# Fitting a minibinder to a pentapeptide repeat protein

A phenylalanine on a helix, with a tyrosine beside it, is the landmark of this site on a pentapeptide repeat-containing protein from Gammaproteobacteria. Strands and loops nearby complete the surface offered to an 87-residue minibinder.

Target: MNSADLSKILEEHKVWITSMHESGSRADLCGANLRGANLRDADLRGADLRGANLRDADLRGADLRDADLRGADLRGADLPDLTFVILGEKYFISITNGEYVRAGCQNHTVEEWRKYSKHEIAEMDGRKALKFYPRLLSIIDFYLGAGEWPDWVKNDGEE

Starting binder: MRRRAMVDFEHFLKNLGKFFSPEFVQRLRELFERFVARQERDRSEEDRKRLVAEFEAEFRRLAGQHGIPDDNASIALVILKNILFYF

Structure prediction before any mutation:
């Protein structure tokens, strides 16, 4: 993808963000070849980056909150602060800009993740989600620092 | 690549005070730095898998020596492998 095409996509995406999704176009960069791309300080909030080739891309200062990075190739990329992708878990996990955590198709803020009820987690993916949720909270704590866990998570381990 | 790995590791370490003793953290840093020094951009997949297995074995030995609970060791290992070998 050349830089003119990318600039146009990002310009339309900015309109999409500022219009509260009523005009412009969400950045659709799914499967895009962005190897070595200059995305420094880019506003990529909510962008579709699934399967994108981001090898060696410069994403320093980029806003990736609520972006979808599932399947993206980030080897050698320079990422924004507090931004991580974790492979090898039961769900795809990303942390973006210290604020959003994705687990599979569920993408929520850290604050939201730490406040869900047992019922809400069960509705996400049943027993599989319930079993994984404490591990997700631990991953968040390891990367972003310790925070409150819902009481029901702490009490379930006592039996 | 080396710079990013160290940045991500330092961030991971900032949050270890809840889970690990300072002595374990010191030994873990020494272990991690040895493997950062061995990173290569053109490493074959077989060489990468061999290094992953080597790191995992050394990490588990170190965690066992310091009495790290299995759950905490498991999560730390996944995170550190991601920092060292998958990015």
């Amino acid at each position: 993808m050349n830089s003119a095409d990318l600039s146009k996509i990002l310009e339309e995406h900015k309109v999409w963000i500022t219009s509260m999704h009523e005009s412009g176009s969400r950045a659709d960069l799914c499967g895009a070849n962005l190897r070595g791309a200059n995305l420094r300080d880019a506003d990529l909030r909510g962008a579709d980056l699934r399967g994108a080739n981001l090898r060696d891309a410069d994403l320093r200062g980029a806003d990736l909150r609520d972006a979808d990075l599932r399947g993206a190739d980030l080897r050698g990329a320079d990422l924004p602060d507090l931004t991580f992708v974790i492979l090898g878990e039961k769900y795809f996990i990303s942390i973006t800009n210290g604020e959003y955590v994705r687990a599979g198709c569920q993408n929520h803020t850290v604050e939201e993740w730490r406040k869900y009820s047992k019922h809400e987690i069960a509705e996400m993916d049943g027993r599989k989600a319930l079993k994984f949720y404490p591990r997700l909270l631990s991953i968040i704590d390891f990367y972003l620092g310790a925070g409150e866990w819902p009481d029901w998570v702490k009490n379930d381990g006592e039996e | 690549m080396r710079r990013r790995a160290m940045v991500d590791f330092e961030h991971f370490l900032k949050n270890l005070g809840k889970f690990f003793s300072p002595e374990f953290v010191q030994r873990l840093r020494e272990l991690f730095e040895r493997f950062v020094a061995r990173q290569e951009r053109d490493r074959s997949e077989e060489d990468r898998k061999r290094l992953v297995a080597e790191f995992e074995a050394e990490f588990r030995r170190l965690a066992g020596q310091h009495g790290i609970p299995d759950d905490n060791a498991s999560i730390a290992l996944v995170i550190l492998k991601n920092i060292l070998f998958y990015f």

Every structure and every effect described here is computed, not measured. Each candidate makes its swaps in the best design so far, initially the starting binder, and is compared with it. Residues belong to the binder unless marked as the target's.

## D8S/F12Y/I75M

True or false: D8S/F12Y/I75M changes predicted binding very little.

Result: False; predicted binding deteriorates. On helix 1, S8 gives up aspartate's contact with target F84, while Y12 leaves target F142 for F84, Y143 and a hydrogen bond to the V85 backbone. On helix 4, M75 keeps target I139 and F142 but trades R135 for S138. The binder shifts, and no single swap can be blamed.

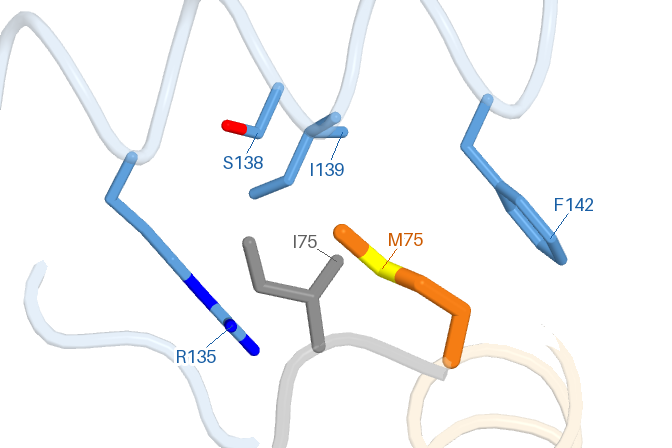
I75M beside target R135, S138, I139 and F142, with the old side chain gray, the new one orange and target residues blue. Throughout, dashed lines are the polar contacts of just the one model drawn; the description keeps to bonds found in a majority of the models.

## S74Q

Would dropping S74Q from the panel mean missing a better predicted binder?

Result: No, it is predicted to bind about the same. S74, on helix 4, hydrogen-bonds to target R135, which the longer glutamine only grazes. That bond may be dispensable, or small contact changes elsewhere may offset its loss.

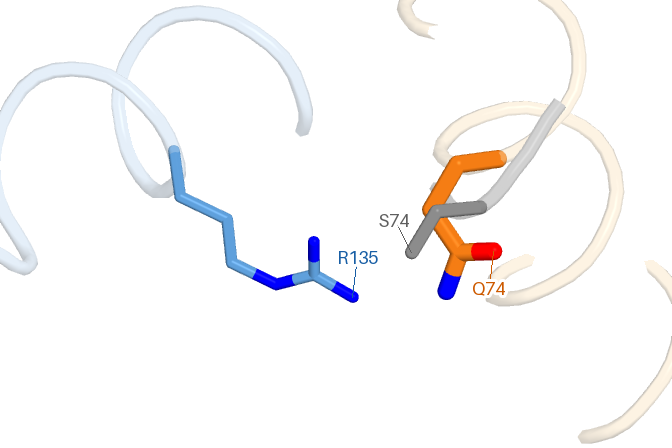
S74Q beside target R135.

## R4K/I75A/F87T

True or false: R4K/I75A/F87T would boost predicted affinity.

Result: False; predicted affinity falls sharply, and the binder cannot be placed reliably. Beforehand, R4 on helix 1 touches target L79, I75 meets target R135, I139 and F142, and the terminal F87 rests against target L74 and V85. Shrinking two hydrophobic side chains plausibly removes too much packing, though the swaps are not tested separately.

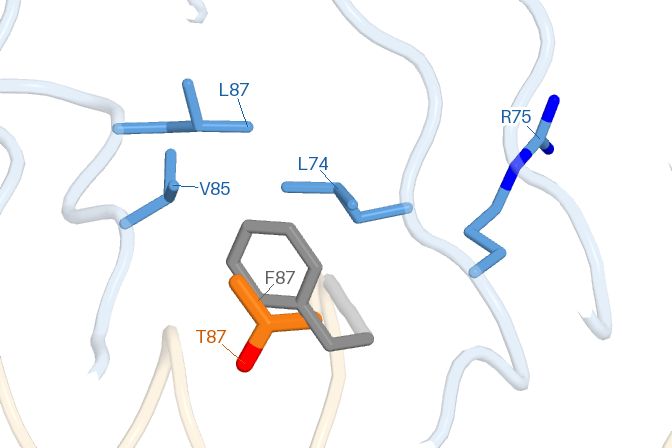
F87T laid onto the earlier design's pose, near target L74, R75, V85 and L87.

## R4I/N15D/S74A

Is modelled binding tighter or looser after R4I/N15D/S74A?

Result: Much looser, with no trustworthy model of the complex. N15, on helix 1, normally hydrogen-bonds to the backbone of target F142 and Y143. Aspartate cannot donate such bonds and brings negative charge near target D141. That is only a possible cause, since R4 also loses its charge and S74 its hydroxyl.

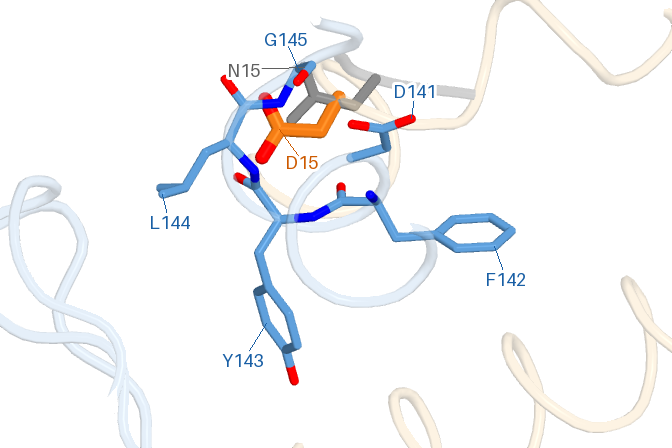
N15D laid onto the earlier design's pose, near target D141, F142, Y143 and G145.

## F12Y/I79Y/N82L

In predicted binding, is F12Y/I79Y/N82L an improvement or a regression?

Result: A large regression, leaving the binder's position uncertain. In the best design so far, F12 touches target F142, I79 on helix 4 meets target F142 and Y143, and nearby N82 hydrogen-bonds to the target's L87 backbone. The tyrosines may crowd the interface, and leucine cannot make the side-chain bond; any of these could contribute.

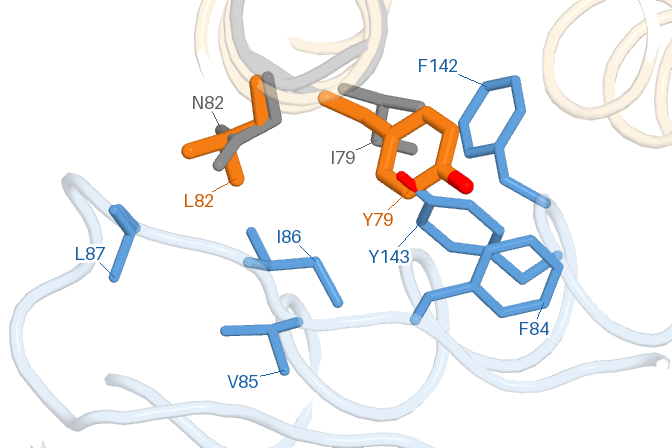
N82L and I79Y laid onto the earlier design's pose, near target F84, I86, L87, F142 and Y143.

## Y86F

Does Y86F make the modelled association less stable?

Result: No, predicted stability is about the same. Y86, in the binder's tail, lies against target L87, while phenylalanine only brushes target L87 and R75. The tyrosine hydroxyl appears to add little.

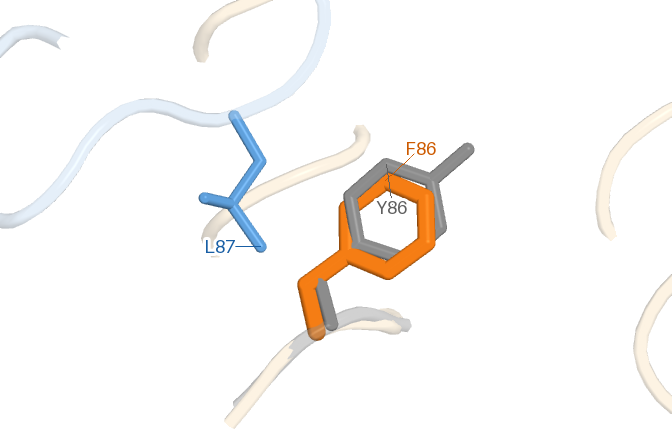
Y86F beside target L87.

## L16V

True or false: L16V changes predicted binding very little.

Result: True. Leucine and valine at this helix 1 position both touch target F142, so the smaller hydrophobic side chain seems sufficient. With no clear gain, L16 stays.

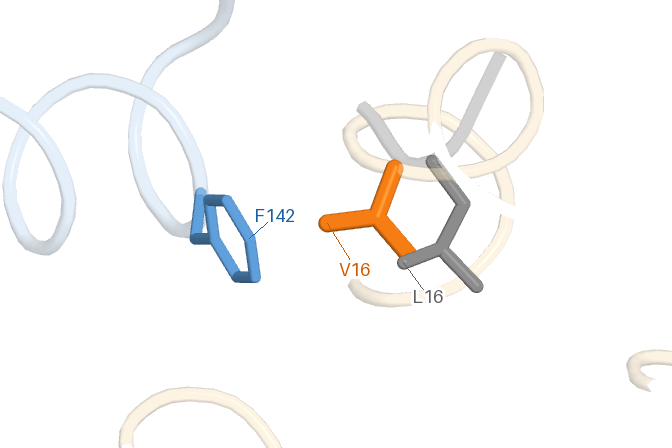
L16V beside target F142.

## H11R

If H11R were left off the panel, would a better predicted binder be missed?

Result: Yes; it is predicted to bind better and is carried forward. H11, on helix 1, touches target L82, F84 and Y143 and hydrogen-bonds to the Y143 backbone. Arginine lets go of F84 but keeps the rest and adds a hydrogen bond to the Y143 side chain. Its reach and multiple donors probably let it engage both parts of the tyrosine.

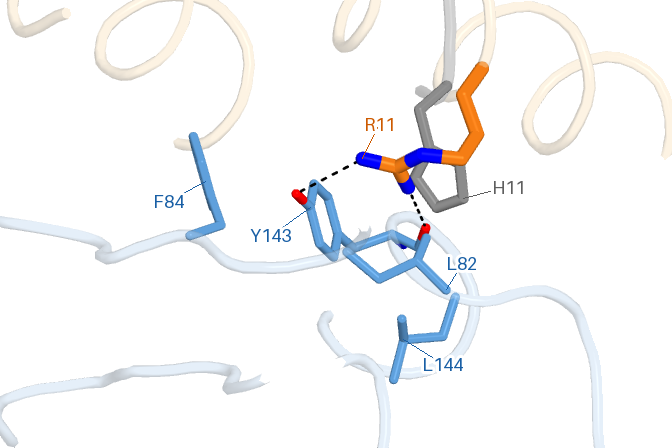
H11R beside target L82, F84 and Y143.

## D8N/D47E/P69S

True or false: D8N/D47E/P69S would raise predicted affinity.

Result: False; predicted affinity goes down. Position 8 moves from a faint contact with target Y143 to one with F84. Positions 47, on helix 3, and 69, in a loop, make no lasting target contact before or after. The binder shifts: R4 gains a salt bridge to target D78, but R11 loses target L82 and its bond to the Y143 backbone. Which swap causes this is unclear.

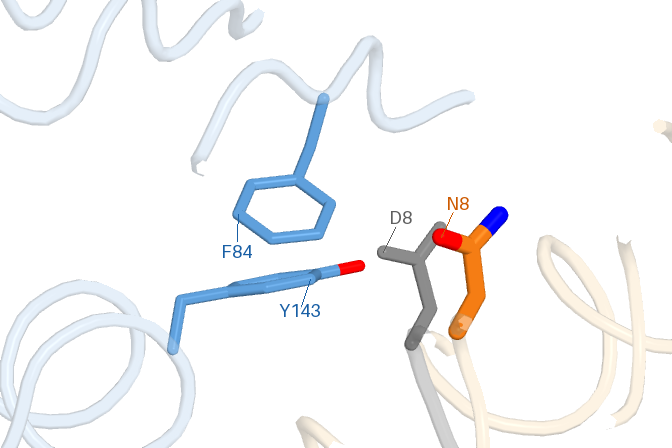
D8N beside target F84 and Y143.

## Y86R

Tighter or looser predicted binding after Y86R?

Result: Looser. In the best design so far, Y86 contacts target L74, R75, V85 and L87. Arginine merely skims R75, the binder shifts, and R11 loses its bond to the target's Y143 backbone. Since phenylalanine is tolerated, this largely hydrophobic patch seems to prefer a ring to a positive charge beside its own arginine.

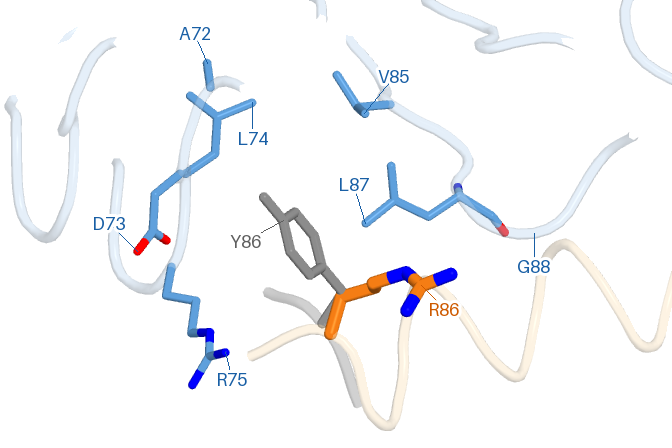
Y86R beside target L74, R75, V85 and L87.

## R11Y/N82Y/I83T

Is R11Y/N82Y/I83T a predicted improvement or regression over the best design so far?

Result: A large regression, with no dependable placement of the binder. The swaps replace R11, which bonds to target Y143; N82, which bonds to the target's L87 backbone; and I83, on helix 4, which touches target F84. Disturbing all three probably costs too much, but their shares are unknown.

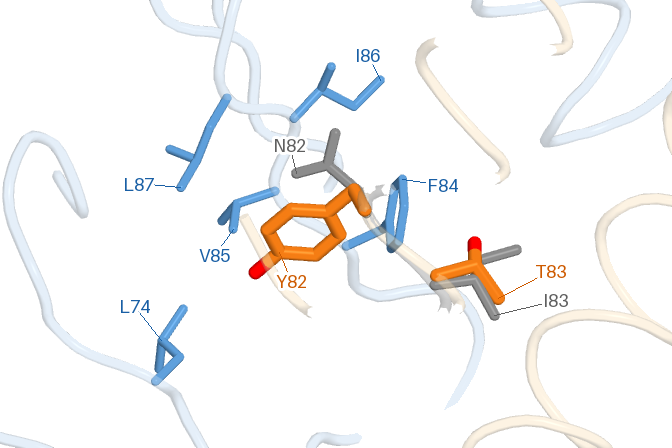
N82Y and I83T laid onto the earlier design's pose, near target F84, V85, I86 and L87.

## F20W/S74E/I83Y

Does F20W/S74E/I83Y destabilize the predicted complex?

Result: Yes, greatly, and the modelled arrangement is unreliable. F20, in the loop after helix 1, normally touches target F142, and I83 touches target F84. Larger replacements may not fit against these rings. Glutamate at 74 could in principle pair with target R135, but its own effect cannot be separated out.

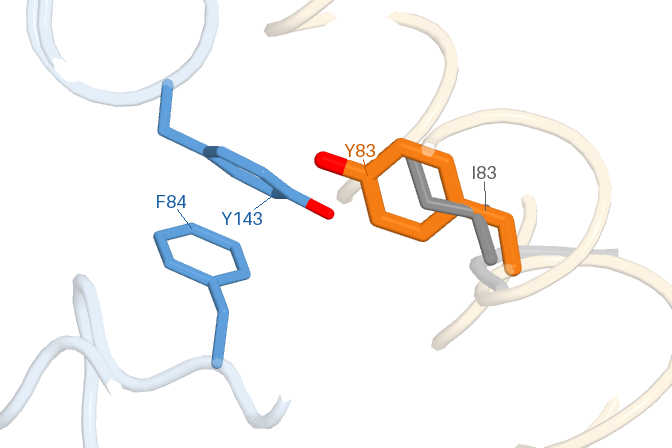
I83Y beside target F84 and Y143.

## A76I

True or false: A76I leaves predicted binding nearly unchanged.

Result: False; predicted binding improves, and the swap is kept. Alanine and isoleucine at this helix 4 position both contact target F142. The larger side chain probably fills space beside the ring more completely, outweighing small losses elsewhere, including N15's bond to the target's F142 backbone.

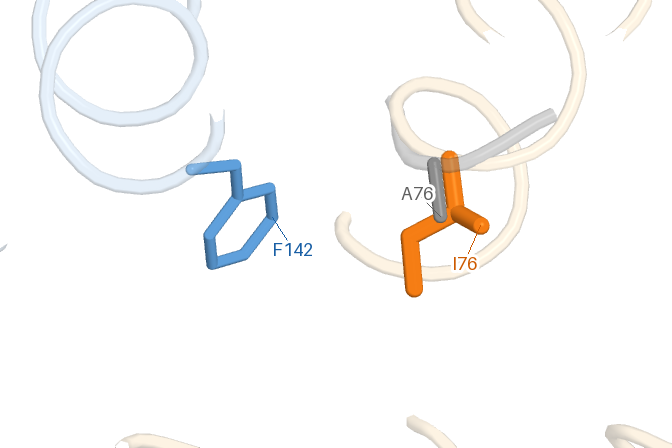
A76I beside target F142.

## F12L/N72Y/I75V

Would discarding F12L/N72Y/I75V mean missing a better predicted binder?

Result: Yes; predicted binding is stronger, and all three swaps are carried forward. L12 keeps phenylalanine's contact with target F142. On helix 4, Y72 and V75 retain their predecessors' contacts, including target F142, and each adds target S138. N15 also regains its bond to the target's F142 backbone. Redistributing bulk around the ring may improve the fit, though this candidate alone cannot assign credit.

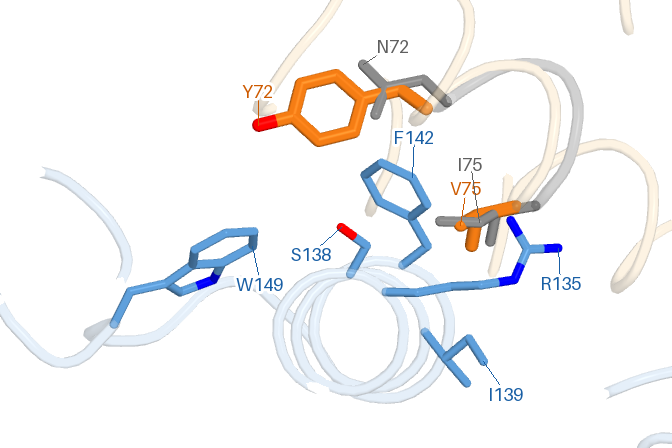
I75V and N72Y beside target R135, S138, I139 and F142.

## V75I

True or false: V75I would increase predicted affinity.

Result: False; predicted affinity declines, so V75 stays. Isoleucine still meets target R135, I139 and F142 but loses S138. This reversal isolates position 75: with these neighbors, valine is favored, perhaps because its smaller size lets helix 4 sit more snugly against the target's helix.

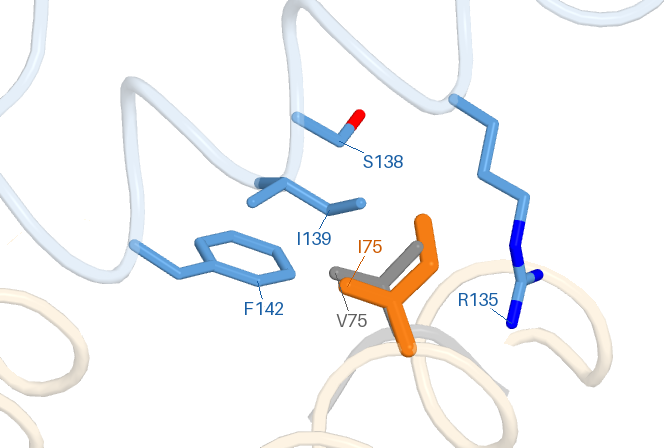
V75I beside target R135, S138, I139 and F142.

## N82D

Does N82D make predicted binding tighter or looser?

Result: Looser. N82 touches target F84 and I86 and hydrogen-bonds to the target's L87 backbone. Aspartate loses all of this, making only glancing contact with target V85 and Y143, and V78 loses target I86 and E89. The neutral amide's ability to donate a bond probably matters, something the leucine in an earlier candidate also lacks.

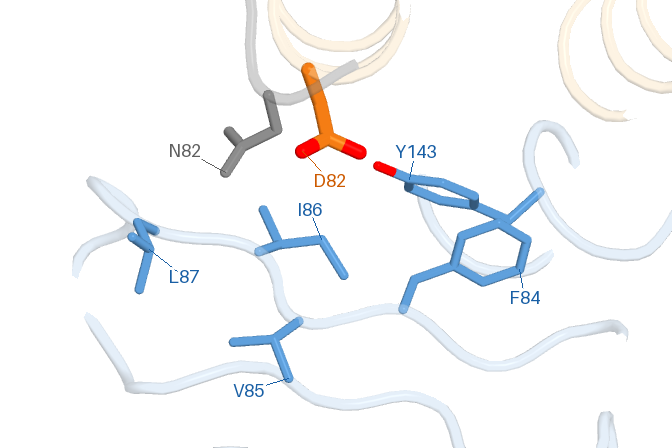
N82D beside target F84, V85, I86, L87 and Y143.

## R2Y

For predicted binding, is R2Y an improvement or a regression?

Result: Neither; it performs on par. R2, at the binder's N-terminal end, touches target G76, whereas tyrosine finds no consistent partner. This peripheral contact seems to matter little, and R2 stays.

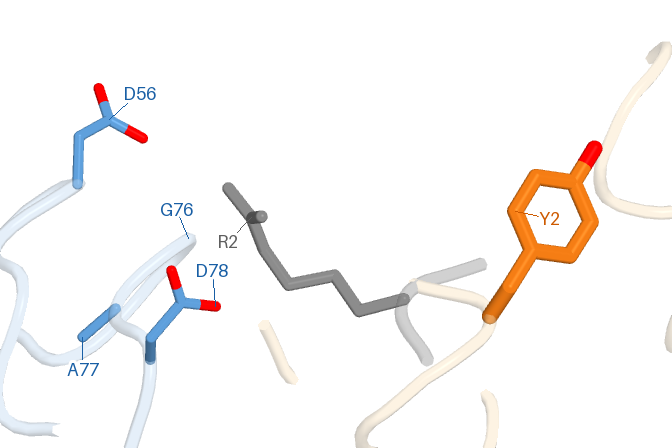
R2Y near target D56, G76, A77 and D78.

## Y72R/I76K/F87Y

Does Y72R/I76K/F87Y make the modelled association less stable?

Result: Yes, far less stable, and no convincing placement emerges. Y72 and I76 both contact target F142 beforehand, while F87 lies against target L74, V85 and L87. Two positive charges near target F142 and R135 are a plausible problem, but the added hydroxyl at 87 may contribute too.

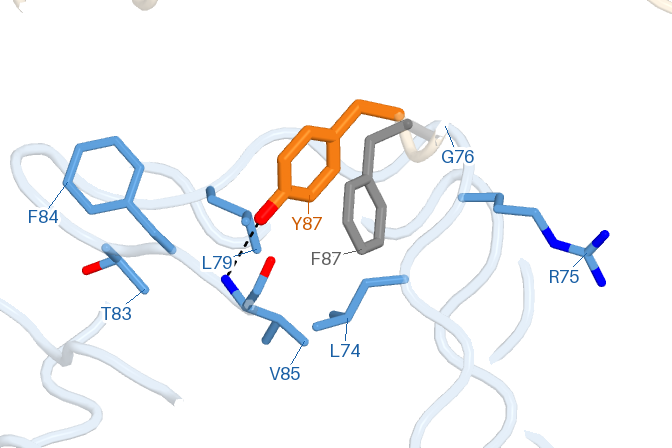
F87Y beside target L74, R75, F84 and V85.

## What this target wants from a binder

The best design overall carries H11R/F12L/N72Y/I75V/A76I. It is predicted to bind far better than the starting binder, and its interface is modelled with confidence.

Final binder: MRRRAMVDFERLLKNLGKFFSPEFVQRLRELFERFVARQERDRSEEDRKRLVAEFEAEFRRLAGQHGIPDDYASVILVILKNILFYF

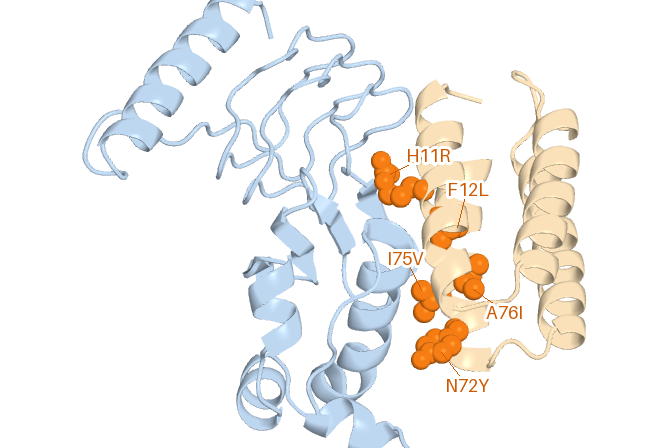
The final complex, with the target pale blue, the binder pale orange and side chains that differ from the start as orange spheres.

The predictions favor a fitted hydrophobic collar around target F142, formed by L12, L16, F19, F20, Y72, V75 and I76. Size matters position by position: isoleucine beats alanine at 76, valine beats isoleucine at 75, and either leucine or valine serves at 16.

They also favor hydrogen-bond donors beside that collar: arginine at 11 for target Y143, and asparagine at 82 for the target's L87 backbone. N15 bonds to the target's F142 and Y143 backbone, though it is never swapped alone. Along the target's strand and adjoining loops, the best design places isoleucines at 79 and 83 against target F84 and aromatic rings at 86 and 87 against target L87. Position 2 and serine's bond at 74 appear less important.

The predictions argue against aspartate at 82 and arginine at 86. More tentatively, because the evidence comes from combined swaps, they discourage charges in the collar, bulkier rings at 20, 79 and 83, and trimming 75 to alanine or 87 to threonine.